# Mutating a minibinder against aspartate 1-decarboxylase

Target, aspartate 1-decarboxylase from Bacteroidota: MHHNILKAKIHTVRVTEANVKYKGSITIDEDLLDAAKIKKYEQLYINNASNGSRIMTYVLPGKRGSGEVCMNGGAALHAKEGDIVHVLAFCSLSDEELDKHIPLVVFTDENNHIESIEEYL

Starting binder, 66 residues: HEDSEERAELIQFLQMQMSFLADLQEAIEYLRENGGDEADEEDLRILERGFRVTQREFNANLAQLQ

Backbone model:
Amino acid sequence: MHHNILKAKIHTVRVTEANVKYKGSITIDEDLLDAAKIKKYEQLYINNASNGSRIMTYVLPGKRGSGEVCMNGGAALHAKEGDIVHVLAFCSLSDEELDKHIPLVVFTDENNHIESIEEYL
Amino acid sequence: HEDSEERAELIQFLQMQMSFLADLQEAIEYLRENGGDEADEEDLRILERGFRVTQREFNANLAQLQ
Repeated sequence: MHHNILKAKIHTVRVTEANVKYKGSITIDEDLLDAAKIKKYEQLYINNASNGSRIMTYVLPGKRGSGEVCMNGGAALHAKEGDIVHVLAFCSLSDEELDKHIPLVVFTDENNHIESIEEYL
Repeated sequence: HEDSEERAELIQFLQMQMSFLADLQEAIEYLRENGGDEADEEDLRILERGFRVTQREFNANLAQLQ
């Protein structure tokens, strides 16, 4: 049996740009993606704490160290620059994998740089 | 009020899945028209798998409304 389980969360990043004319996706500083073990094109849930909107899109890596969180295309309709969002990634785990699984939370500072990486125990 | 919140949550989730499918389809079409190297082929496989999985899940969720 397989379960859809939280893999990682990037907690309280600030949207740096919203571009309706780009292809639909979210671009995130690759340092944040590495910290959360998120790969290019992975499905992400984006929960907007500023306006309550929730969307699902795929991720593209942004310039390392930039703090970039850019909402592109259709995703840009649900956020604006300065909004606070939570980024969630899920994975499919077998019963055996689930026993060893520990979700991660990446906490960031006001510039979207890594502050700490915590385990959900 | 019989499961009205539950139905609204499912409709919202279906809308999120539709938006994701649209984003995936756009990326797939771009790579089919403009890609050609080995890295683009791998990207295309990843996106196509994501689309297929999401479409299957969407159809199952949609059936719960009907």

The site is mostly β-strand, and the binder meets it with two helices. Helix 1 lies across target Q43, Y45 and the strand from R54 to Y58, reaching a loop at K23 and G24. Helix 2 sits against target K40 and Y41.

All structures and binding outcomes here are computed, not measured. Mutations always refer to the binder, and each variant is made from, and compared with, the best design so far.

## 1. Q17M/D23L

On helix 1, binder Q17 rests on target M56, while binder D23 touches target G24 and Y58 and hydrogen-bonds to T57. In the Q17M/D23L variant, the binder's predicted hold on the target is far weaker, and the starting design stays.

M17 and L23 keep the same neighbours, but the hydrogen bond is gone, and binder F13 loses target Y45 and M56. Leucine's inability to bond to T57 may contribute, though neither mutation is tested alone.

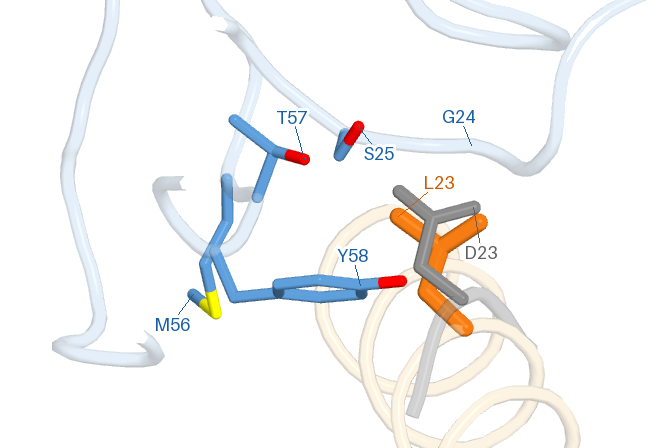
D23L beside target G24, T57 and Y58, with the old side chain gray, the new one orange and target residues blue. Each close-up shows one of several predicted models, with close polar atoms joined by dashes; the text follows the consensus of the predictions, so the two can differ.

## 2. D23E/A27R

Binder D23, the partner of target T57, lengthens by one carbon, and binder A27, against target Y58, becomes arginine. If D23E/A27R is made, binding is predicted to be better. Both mutations are carried forward.

E23 and R27 make the same contacts as their predecessors, so the contacts do not explain the gain. They do show that the longer acid can still bond to T57.

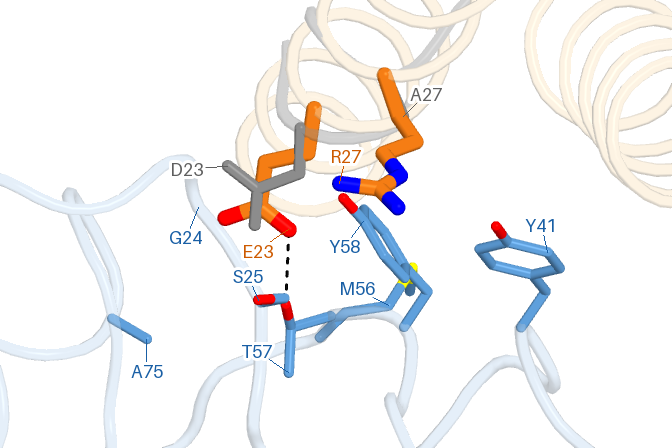
D23E and A27R near target G24, T57 and Y58.

## 3. D43A/L47K

On helix 2, binder D43 forms a salt bridge with target K40 and both touches and hydrogen-bonds to Y41. Binder L47 leans on the same tyrosine. Introduced into the best design so far, D43A/L47K produces a large loss in predicted binding and is dropped.

The binder cannot be placed reliably, so its new contacts are unknown. Putting a charged lysine where leucine covered the ring may be costly, especially near target K40.

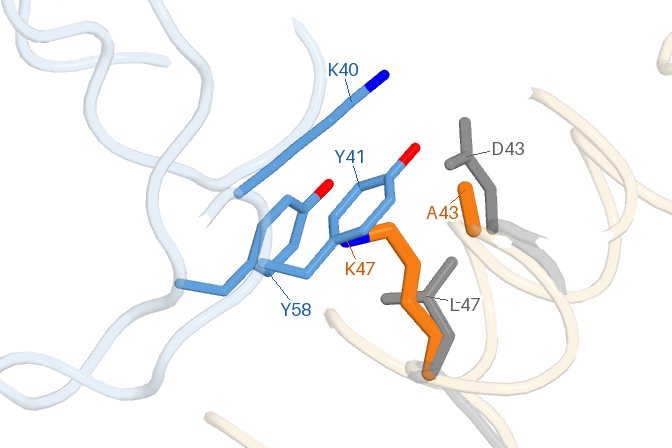
D43A and L47K, overlaid on the earlier design's pose, with target K40, Y41 and Y58.

## 4. M16D/E26Y

On helix 1, binder M16 lies over target Y45, R54, I55 and M56. Binder E26 touches target K23 and hydrogen-bonds to the G24 backbone. In the M16D/E26Y variant, the modelled hold is far weaker, and neither mutation is kept.

No dependable binding arrangement emerges. Either change could be responsible: aspartate lacks methionine's nonpolar reach, and tyrosine removes the carboxylate that met the loop.

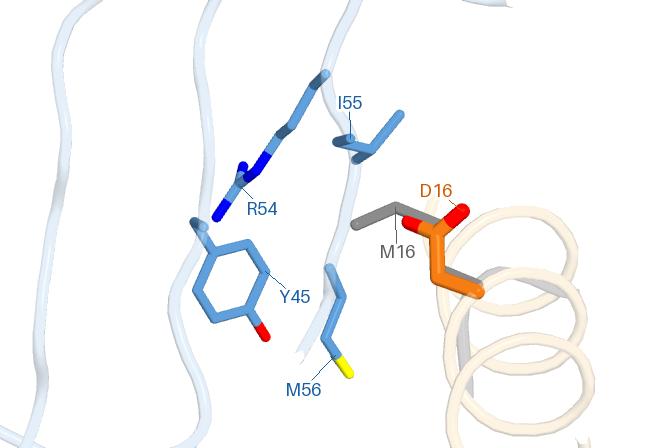
M16D with target Y45, R54, I55 and M56.

## 5. L24E/I46R

Binder L24 on helix 1 contacts target Y58, and binder I46 on helix 2 contacts target Y41. If L24E/I46R is made, binding is expected to be far poorer. The pair is discarded.

The binder's position becomes uncertain. Both mutations put charges where nonpolar side chains met aromatic rings, and the cost of shielding those charges from water is a plausible cause.

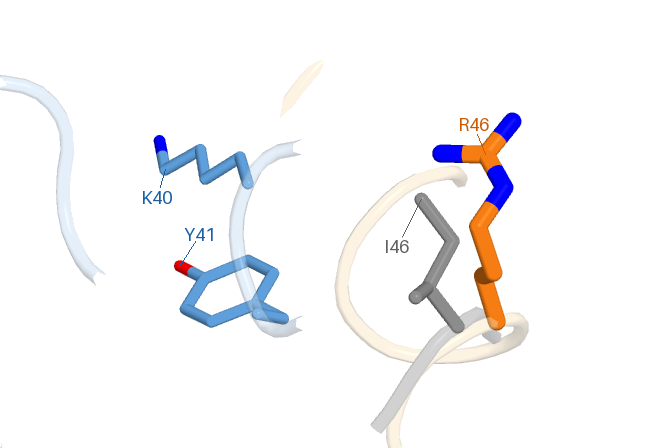
I46R, overlaid on the earlier design's pose, beside target K40 and Y41.

## 6. M16Y/D43Y

Tyrosines replace binder M16, which covers target Y45 and R54 to M56, and binder D43, which engages target K40 and Y41. Introduced together, they produce a large loss in computed binding and are not kept.

There is no trustworthy complex to inspect. Two bulky rings may be hard to accommodate at once, but their effects cannot be separated.

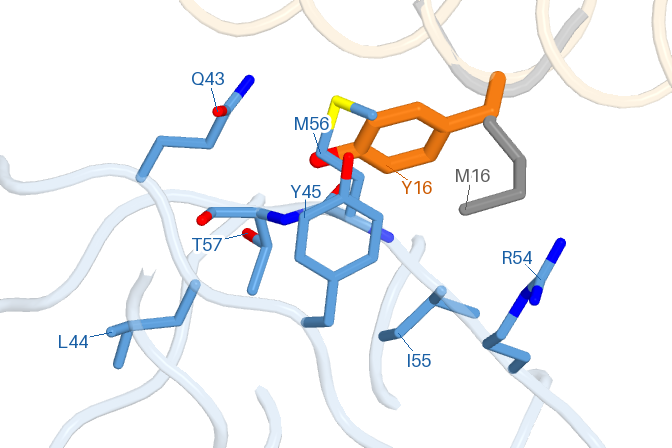
M16Y, overlaid on the earlier design's pose, with target Y45, R54, I55 and M56.

## 7. G50M/V53R

Binder G50 and V53 lie further along helix 2, and neither has a steady contact with the target. In the G50M/V53R variant, the predicted hold is stronger. Both join D23E/A27R in the best design so far.

M50 now rests on target Y41 and R53 grazes target Q43, while binder L24 loses target Y58. Methionine adds nonpolar surface against the ring, and both new residues favor a helix more than the old ones. Either effect could contribute.

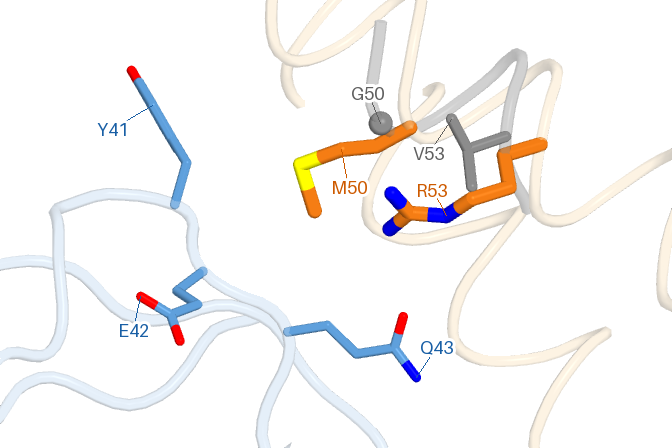
G50M and V53R facing target Y41, E42 and Q43.

## 8. E23Y/L31M/D43R

Binder E23 sits against target G24, T57 and Y58, bonding to T57. Binder L31 on helix 1 only brushes target Y41, and binder D43 pairs with target K40 and Y41. If all three mutations are made, binding is predicted to be far poorer, so none is kept.

The variant has no reliable placement. Tyrosine may be too large for the space beside T57, and R43 would bring a positive charge toward target K40.

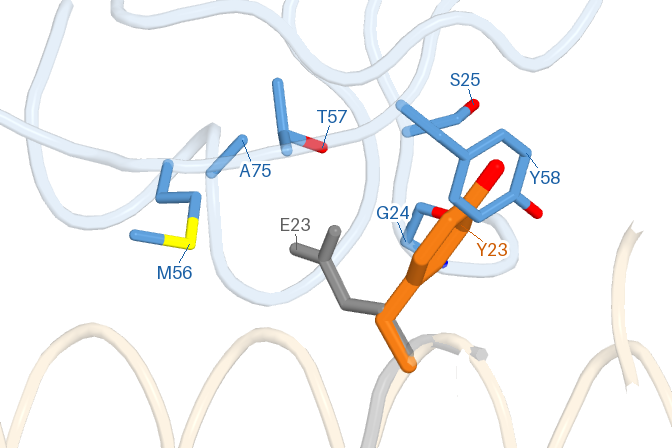
E23Y, overlaid on the earlier design's pose, among target G24, S25, T57 and Y58.

## 9. M16Y/E23M

Binder M16 now contacts target R54, I55 and M56, and binder E23 supplies the bond to target T57. Introduced into the best design so far, M16Y/E23M produces a loss in predicted binding and is set aside.

Y16 touches target Y45, R54 and M56 but not I55. M23 lies against target T57 and Y58 without the hydrogen bond or the G24 contact, and binder F13 loses target Y45. As with D23L, a nonpolar residue here may leave T57 short of a partner, though Y16 may share the blame.

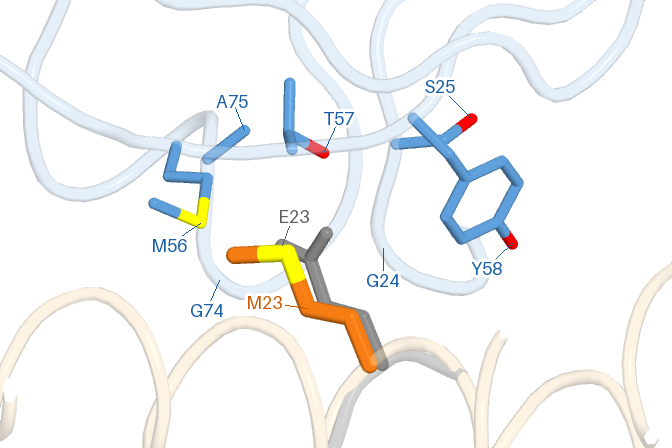
E23M near target G24, T57 and Y58.

## 10. F13E/A63R

Binder F13 on helix 1 rests on target Y45 and M56, while binder A63, near the end of helix 2, makes no lasting contact. In the F13E/A63R variant, the predicted hold is about unchanged, and the mutations are not adopted.

E13 gives up M56 but touches and hydrogen-bonds to target Y45, which binder M16 also regains. R63 still has no steady partner. The new contacts may offset the lost ring, suggesting that position 13 need not be aromatic.

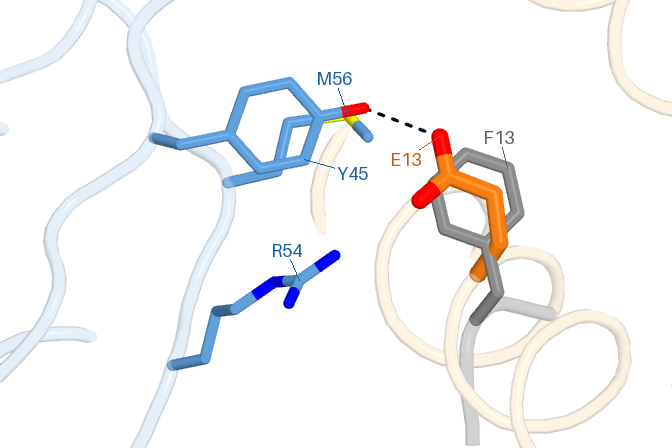
F13E beside target Y45, R54 and M56.

## 11. F20I/E26D

Binder F20, midway along helix 1, spans target Q43, M56, T57 and Y58. Binder E26 holds the target loop at K23 and G24. If F20I/E26D is made, binding is expected to be far poorer, and both are dropped.

I20 no longer reaches Y58, although binder L24 regains it, and D26 loses steady contact altogether. One residue stays hydrophobic and the other acidic, so lost reach and altered shape are likely explanations.

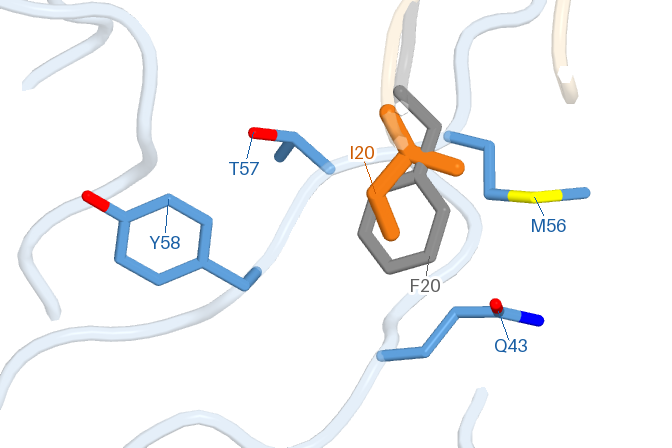
F20I over target Q43, M56, T57 and Y58.

## 12. E23R/R53A

Binder E23, bonded to target T57, reverses its charge, and binder R53, in light contact with target Q43, shrinks to alanine. Together they produce a large loss in modelled binding and are not kept.

Where the binder sits is unclear. Arginine cannot accept a hydrogen bond as glutamate does, which may matter at T57, but R53A could also contribute.

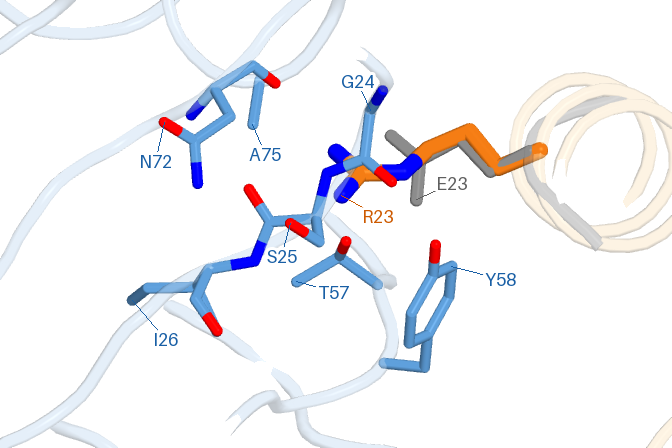
E23R, overlaid on the earlier design's pose, near target G24, T57, Y58 and N72.

## 13. F20R/E23Q

Binder F20 and E23, a helical turn apart, share target T57 and Y58, with F20 also covering Q43 and M56. In the F20R/E23Q variant, the computed hold is far weaker, and the best design so far stands.

The predicted complex is too uncertain to give contacts. Glutamine can still hydrogen-bond, so a charge in place of the ring is a reasonable suspect, though losing the acid may matter too.

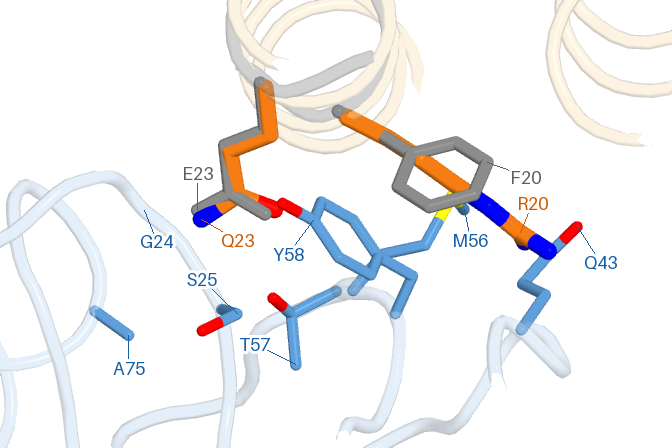
F20R and E23Q, overlaid on the earlier design's pose, with target Q43, M56, T57 and Y58.

## 14. E26T/D43W/I46L

Binder E26 bonds to the target G24 backbone, binder D43 engages target K40 and Y41, and binder I46 now only skims Y41. If E26T/D43W/I46L is made, binding is predicted to be far poorer. None is carried forward.

T26 touches target K23 without the backbone bond. W43 lies on target Y41 and L60 without the old polar links, and L46 remains marginal. Binder R27 gains target K23 and a bond to Y58, but binder E23 loses Y58, and binder L47 and M50 leave Y41. The tryptophan may displace helix 2 while threonine loosens the grip on the loop.

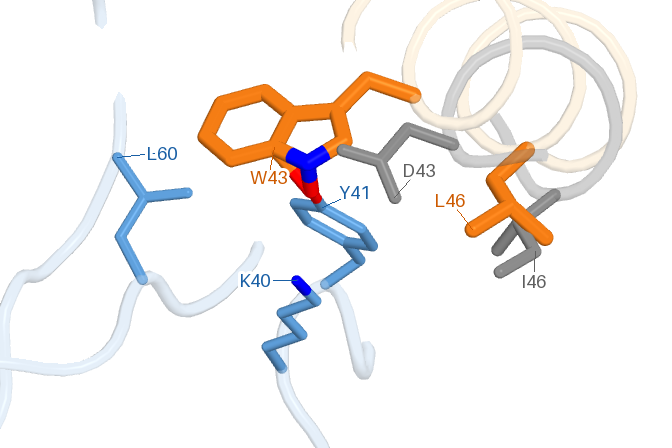
D43W and I46L beside target K40, Y41 and L60.

## 15. D43E/R53M

Binder D43, paired with target K40 and Y41, becomes the longer acid, and binder R53, at the edge of target Q43, becomes methionine. Introduced into the best design so far, D43E/R53M produces a large loss in predicted binding and is discarded.

E43 touches Y41 but makes neither polar link, and M53 has no steady contact. Binder L47 and M50 lose Y41, and binder E26 loses its bond to target G24. Meanwhile, binder L24 and L47 meet target Y58, and binder E23 bonds to the target S25 backbone. This suggests a shift into a less favorable position.

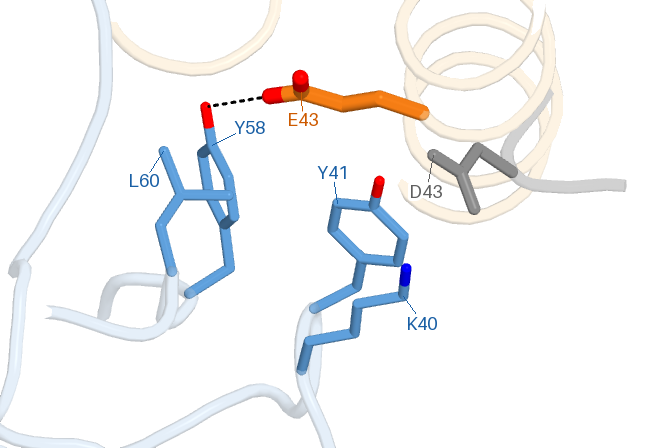
D43E with target K40, Y41, Y58 and L60.

## 16. Q12E/F13M/D43G

On helix 1, binder Q12 has no steady contact and binder F13 rests on target Y45 and M56. Binder D43 still holds target K40 and Y41. In the Q12E/F13M/D43G variant, the predicted hold is stronger, and all three are kept.

The new residues make only glancing contacts: E12 with target R54, M13 with target Y45 and M56, and G43 with target Y41. Elsewhere, binder R27 gains a hydrogen bond to target Y58, and binder R53 one to target Q43. The K40 salt bridge is thus dispensable in this setting. Glycine may give helix 2 room to settle, but no single mutation can be credited.

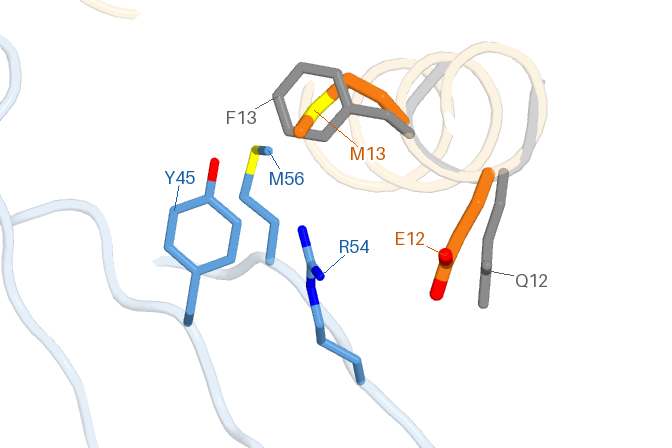
Q12E and F13M near target Y45, R54 and M56.

## The final design

The best design overall carries Q12E/F13M/D23E/A27R/D43G/G50M/V53R. Its interface is confidently modelled, and it is predicted to bind far better than the start.

Final binder: HEDSEERAELIEMLQMQMSFLAELQERIEYLRENGGDEADEEGLRILERMFRRTQREFNANLAQLQ

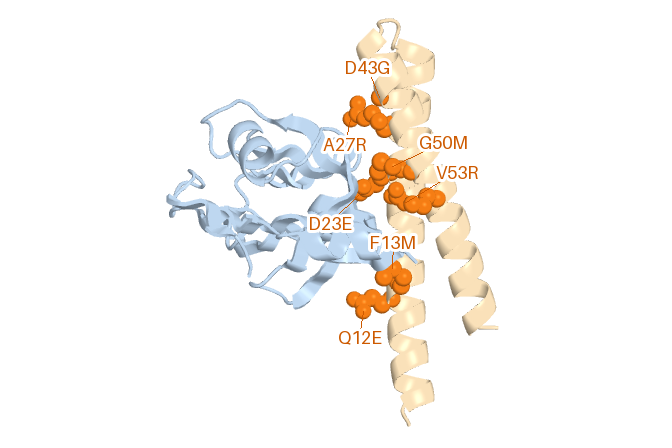
The final complex, with the target pale blue, the binder pale orange and side chains that differ from the start as orange spheres.

## What this target wants from a binder

Because mutations come in groups, these preferences are inferences. On helix 1, the predictions favor a flexible nonpolar M16 over target R54 to M56, and an aromatic F20 spanning target Q43 and M56 to Y58. They favor glutamates at binder positions 23 and 26, bonding to target T57 and the G24 backbone respectively. Binder R27 reaches target Y41 and Y58, and binder Y30 rests on target K23.

On helix 2, they favor nonpolar L47 and M50 against target Y41, with R53 bonding to target Q43. Binder position 13 tolerates change. At binder position 43, aspartate or glycine is acceptable, whereas every variant with a larger residue fares poorly, as does alanine paired with L47K.

The predictions argue against adding charge at binder positions 16, 20, 24, 46 and 47, removing the acid at 23, or shortening the side chains at 20 and 26.